Interviewer: How does a helical minibinder grip a site where exposed loop backbone and hydrophobic side chains lie among charges of both signs? The target is a bacterial pyruvate dehydrogenase E2 component, dihydrolipoamide acetyltransferase.

Target: MAEELRIPKIGMSATEMTLNEWMVGDGERVEVGDIIYTVETDKTTVEIEAQVAGTIRPTGVEGEVYPVGALVGTIE

Starting binder: SNVDVEGYRDELEGLDTYGTQVLIMDALEERAEGIDSTEEFKRFLDDLAAAFYRIADRLSPDKARAARSALRQAEAFRDELIDDFEEELEERRR

Backbone model:
């Protein structure tokens, strides 16, 4: 069972966000609460926490802009 | 202001992590309608967060964690939320 990692809805009118940085690499184990990636606006960086333990599979690319809700990885 | 989000509790139990985050942000946007000052908006953000934290205490553990995570994200984004509100308020005056 895979946990989907999706670009969050942050802000009142934002329709897209920049994937800033992956804090963990493909195939690494993560635990609940680990910071796994960050997204950013021009003012704010928001840290995303793992909600499940498992093996991370990033598919989003650092520095790229994605629409809100875009799938950028999984935790398996 | 009186912020009551109890009606979202059952819905939150049925959502995944992303859905929970979206619900909380949508509630913020919807309930901010009609707020006419920055001071009222700041108080509203605090009141909304407090209301959602009280509900999180009564959700199943996984849903509680997702809700609290979304609230921490909104707190990190607080200054930008206030800037967005002030821009909307300025546009209303045109």

Designer: It lays helices 2 and 4 against the target's loops and strands. All the structures and effects here are computational predictions, not measurements.

Interviewer: What happens with the binder mutations Y18R/R65K?

Designer: The modelled interaction gets much weaker. Tyr18 on helix 2 originally rests against the target's Arg6, Val68 and Gly69, while Arg65 on helix 4 hydrogen-bonds to target Gln51's backbone. Arginine beside Arg6 might be repelled, but the variant has no reliable placement to check.

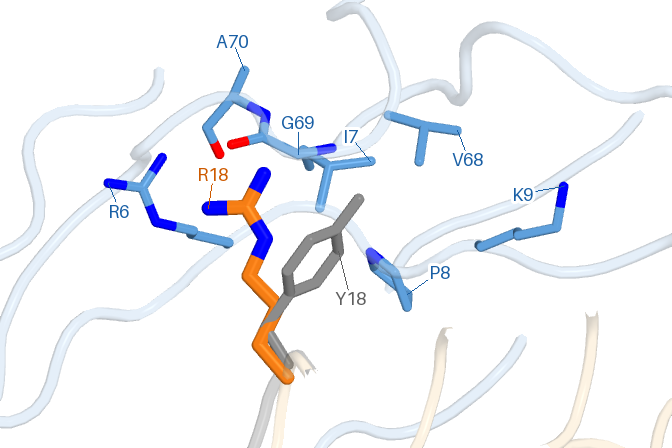
Y18R is overlaid on the earlier pose near target Arg6 and Val68, with the old side chain gray, the new orange and target residues blue. Only one of the repeated predictions is pictured each time, with dashes for its possible hydrogen bonds; some don't hold up in repeat predictions, and the text doesn't count them.

Interviewer: From the start again, what about D57R/A76V/F77V?

Designer: That weakens the modelled interaction. On helix 4, Val77 keeps phenylalanine's contacts with target Ile10 and Thr44 but loses Gly11 and Thr41. Binder position 76 only grazes the target and 57 makes no lasting contact. Lost packing may matter, though no mutation is isolated.

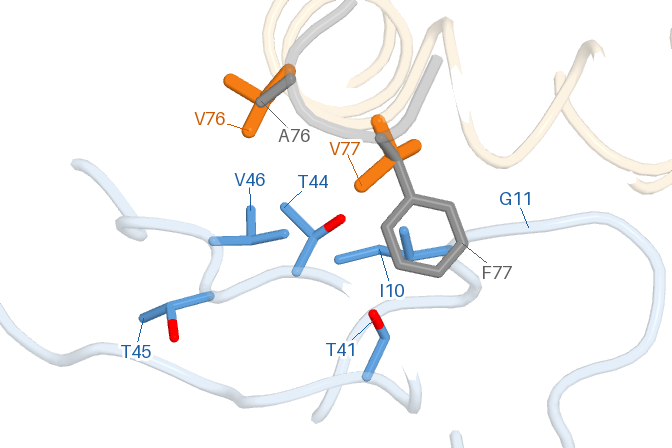
F77V and A76V are shown near target Ile10, Thr44 and Val46.

Interviewer: And L12F/E29Y?

Designer: Predicted binding is about unchanged, so the start remains the running best. Binder Tyr29 trades a salt bridge with target Lys9 for backbone hydrogen bonds along Ile10 to Met12, while binder Leu28 and Phe41 leave Met12. Gains and losses may cancel. Binder position 12 stays off the interface.

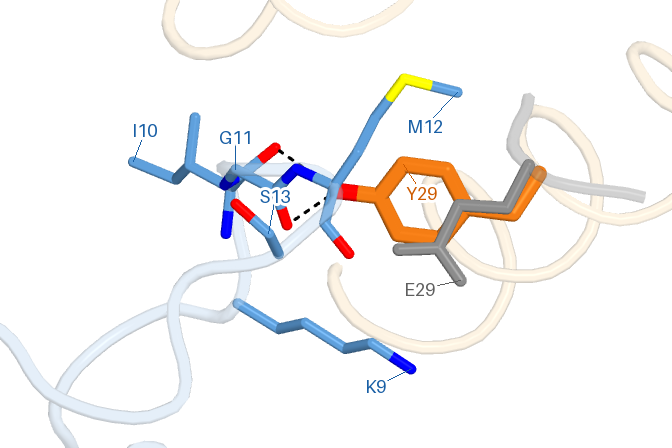
E29Y appears beside target Lys9 through Ser13.

Interviewer: What does Q21N do alone?

Designer: The modelled interaction gets stronger, making this the running best. Like glutamine, Asn21 on helix 2 sits against target Pro8 and Lys9 and hydrogen-bonds to the Lys9 backbone. The contacts don't explain the gain; perhaps the shorter amide has less flexibility to lose.

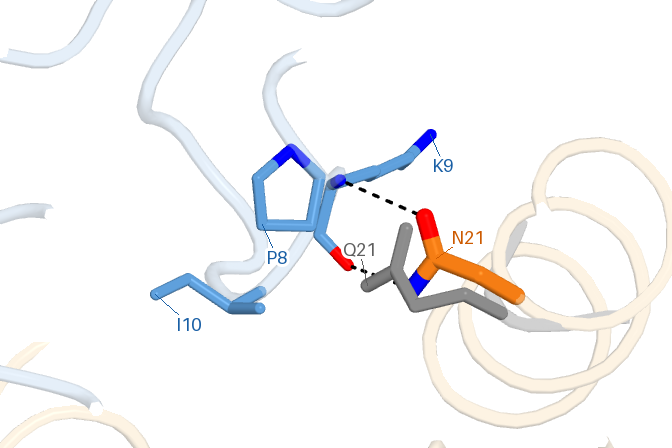
Q21N is shown with target Pro8, Lys9 and Ile10.

Interviewer: With Asn21 in place, how does Y18H/A66T/E80D fare?

Designer: Its modelled interaction is far weaker. The binder's smaller His18 ring loses target Val68, and its shorter Asp80 hydrogen-bonds to target Thr41 but no longer Thr44. Either loss of reach could matter. Binder position 66 still only brushes target Gln51.

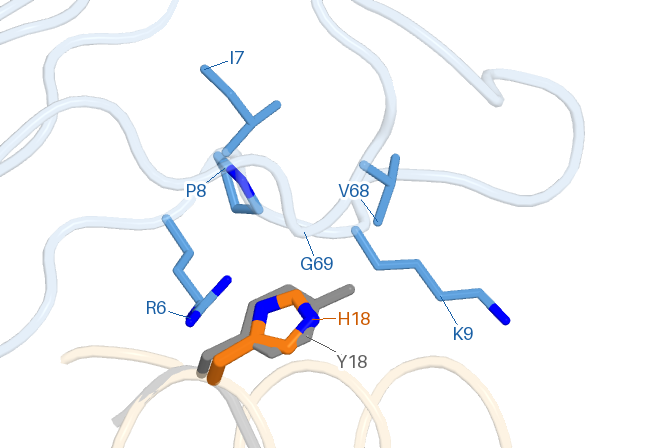
Y18H appears near target Arg6, Val68 and Gly69.

Interviewer: What about F77V/D84E?

Designer: This step strengthens the modelled interaction and is kept. On helix 4, Asp84 hardly reached the target loop. The longer Glu84 lies against its Gly11 and Met12, hydrogen-bonding to the Met12 backbone and Ser13. That plausibly outweighs the packing Val77 gives up, though the two changes come together.

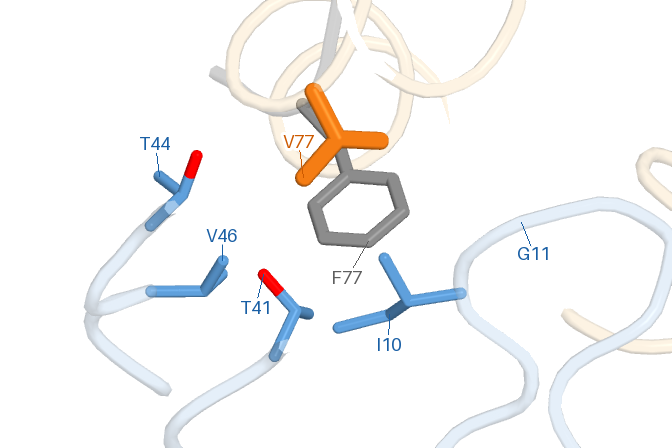
F77V is shown with target Ile10, Thr41 and Thr44.

Interviewer: And R65E/Q73M/F85D, all on helix 4?

Designer: The modelled interaction weakens sharply, and no dependable pose emerges. Previously, Arg65 met target Val32 and Gln51, Gln73 met Val46, and Phe85 skimmed Met12. New carboxylates near hydrophobic groups could be costly, but the cause is unresolved.

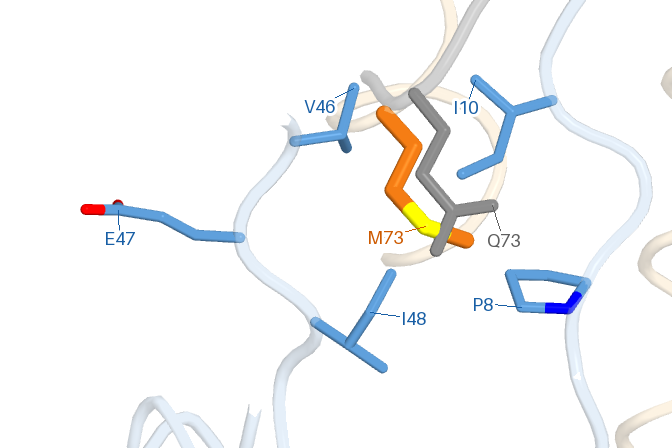
Q73M appears near target Ile10, Val46 and Ile48.

Interviewer: What follows from Y18N/M25G?

Designer: A much weaker modelled interaction. Binder Asn18 retains only target Arg6, and Gly25 gives up methionine's packing against target Lys9 and Gly11. Both remove contact surface, and glycine may also loosen helix 2.

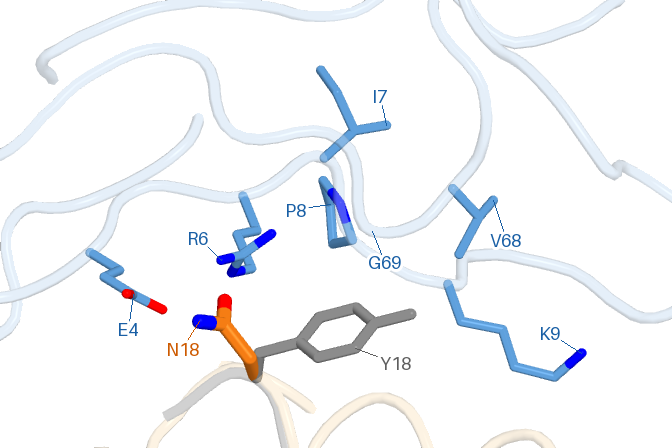
Y18N is shown near target Arg6, Val68 and Gly69.

Interviewer: How about N21F/D26P/E84D?

Designer: Predicted binding falls steeply, with no trustworthy pose. The binder loses the amide that bonded to target Lys9's backbone and an acid that paired with its charge, and position 84 is shortened. Proline may also distort helix 2, but the effects can't be separated.

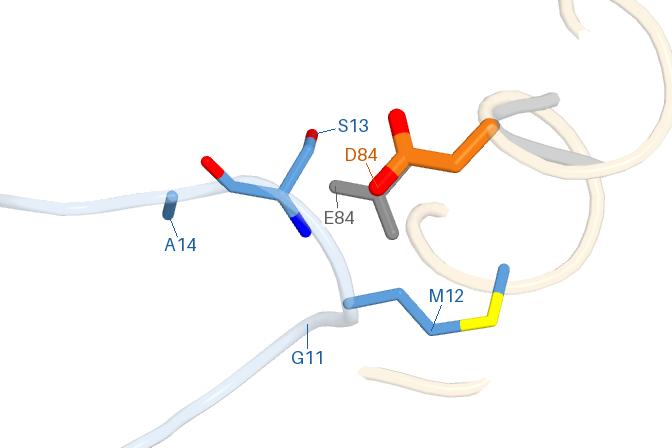
E84D is overlaid on the earlier pose beside target Met12 and Ser13.

Interviewer: And L28V/E29Y/V77F?

Designer: The modelled interaction gets far weaker. Binder Val28 and Phe41 lose target Met12, Tyr29 forfeits the Lys9 salt bridge, and Phe77 now meets target Pro8, Ile10 and Val46. Similar Met12 and Lys9 losses were tolerated with L12F/E29Y, so a shifted fit may contribute.

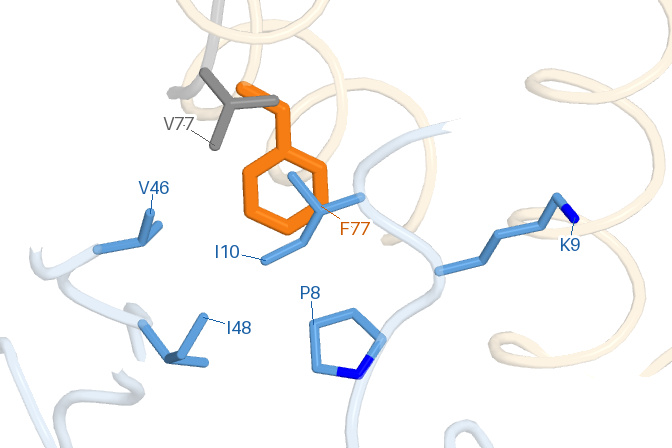
V77F is shown near target Pro8, Ile10 and Val46, with the old binder laid onto the new pose.

Interviewer: What does L28F/F41D/R72Y do?

Designer: It greatly weakens the modelled interaction. Binder Leu28 and Phe41 had touched target Met12, and Arg72 had paired with target Glu49; none of their replacements holds a contact. Aspartate on helix 3 probably makes a poor substitute in that hydrophobic cluster.

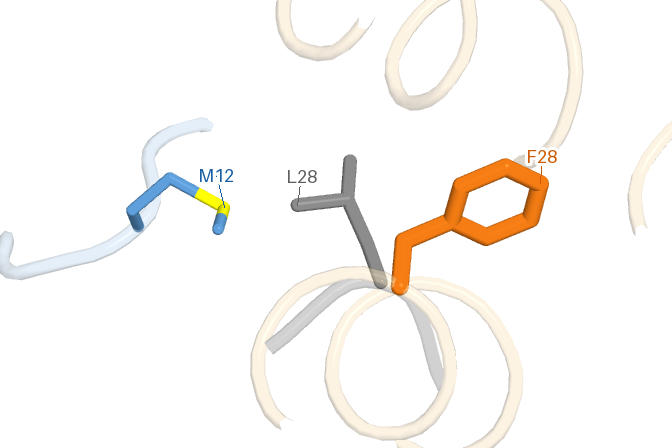
L28F appears with target Met12.

Interviewer: How does D26N/I55L/E84D compare?

Designer: Modelled strength stays about level, and the running best stands. Binder Asn26 loses the salt bridge to target Lys9, Asp84 merely grazes target Ser13, and position 55 remains off the interface. The contacts don't explain why these losses cost so little.

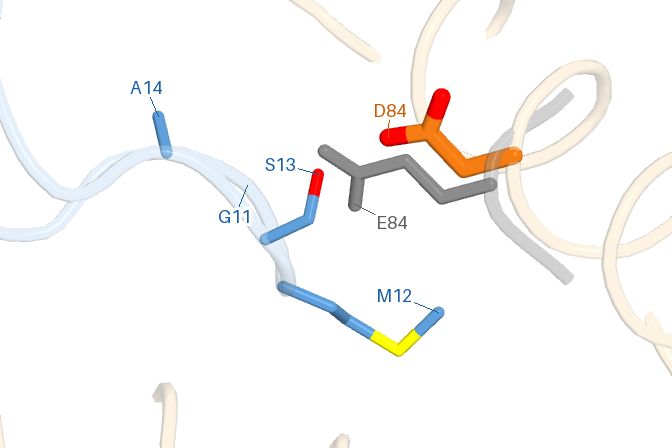
E84D is shown beside target Gly11 through Ala14.

Interviewer: What about L48F/A70T/E88M?

Designer: The modelled interaction grows stronger, and all three carry forward. Where Glu88 on helix 4 had no stable contact, methionine settles against target Met12, as does binder Leu81. Extra hydrophobic cover is a plausible reason, although binder Phe48 and Thr70 could help indirectly from outside the interface.

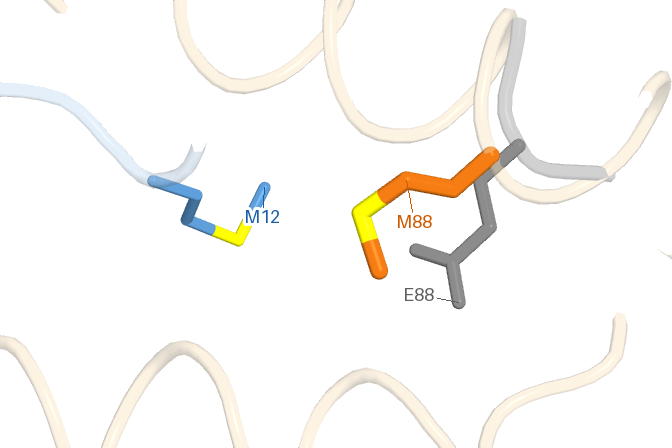
E88M appears with target Met12.

Interviewer: And E84D alone, on that design?

Designer: There is little change in predicted strength, so Glu84 stays. Here binder Asp84 does reach the target loop, hydrogen-bonding to Met12's backbone and Ser13, though binder Leu81 loses Met12. Either acid seems to serve in this setting.

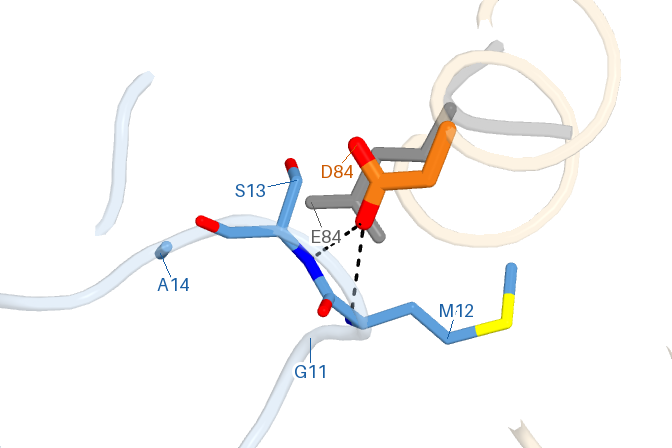
E84D is shown near target Met12 and Ser13.

Interviewer: What comes of Y18F/A67V/S69T?

Designer: The modelled interaction holds roughly steady, and the step isn't kept. Binder Phe18 loses tyrosine's hydrogen bond to target Gly69 but retains its packing and adds Pro8, suggesting the ring matters more than the hydroxyl. Binder Thr69 preserves serine's bond to target Gln51, and Val67 makes no lasting contact.

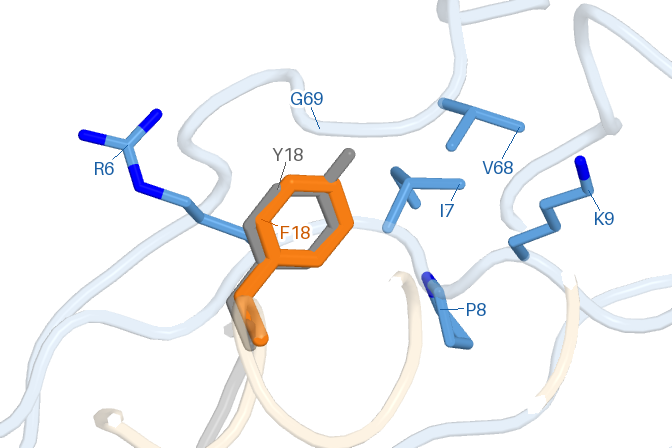
Y18F appears with target Arg6, Pro8, Val68 and Gly69.

Interviewer: And N21Q/E29Y?

Designer: Together they weaken the modelled interaction. Binder Gln21 keeps the same contacts, but Tyr29 replaces the target Lys9 salt bridge with packing and a Gly11 backbone bond. Binder Met25, Leu28 and Leu81 each lose a loop contact. Since Q21N helped alone, reversing it probably contributes.

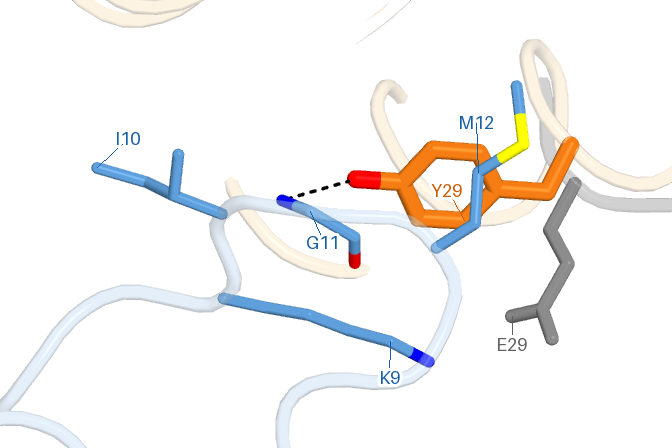
E29Y is shown beside target Lys9, Gly11 and Met12.

Interviewer: Which design ranks best overall?

Designer: The one carrying Q21N/L48F/A70T/F77V/D84E/E88M, with a confidently predicted interface and a far stronger modelled interaction than the start.

Its sequence: SNVDVEGYRDELEGLDTYGTNVLIMDALEERAEGIDSTEEFKRFLDDFAAAFYRIADRLSPDKARAARSTLRQAEAVRDELIDEFEEMLEERRR

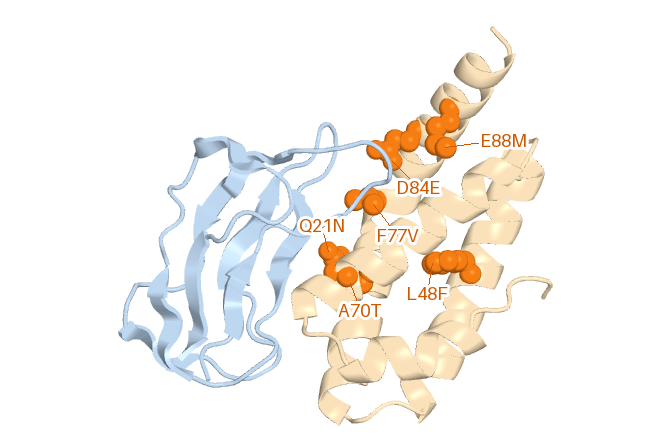
The final complex shows the target in pale blue and the binder in pale orange, with side chains that differ from the start as orange spheres.

Interviewer: So what does this target want from a binder?

Designer: The predictions favor surrounding target Met12 with hydrophobic binder residues: Leu28, Phe41, Leu81 and Met88. Along that same loop, they favor hydrogen bonds from the binder's short Asn21 and an acid at 84, with Glu29 pairing with target Lys9. Binder position 18 suits tyrosine or phenylalanine, and valine suffices at 77 in the best design.

They also favor keeping the binder's Arg65, Arg72 and Glu80 for their polar partners, although that evidence comes from combined mutations. With the same caution, avoid small or charged residues at 18, glycine or proline in helix 2, and charge in place of Phe41.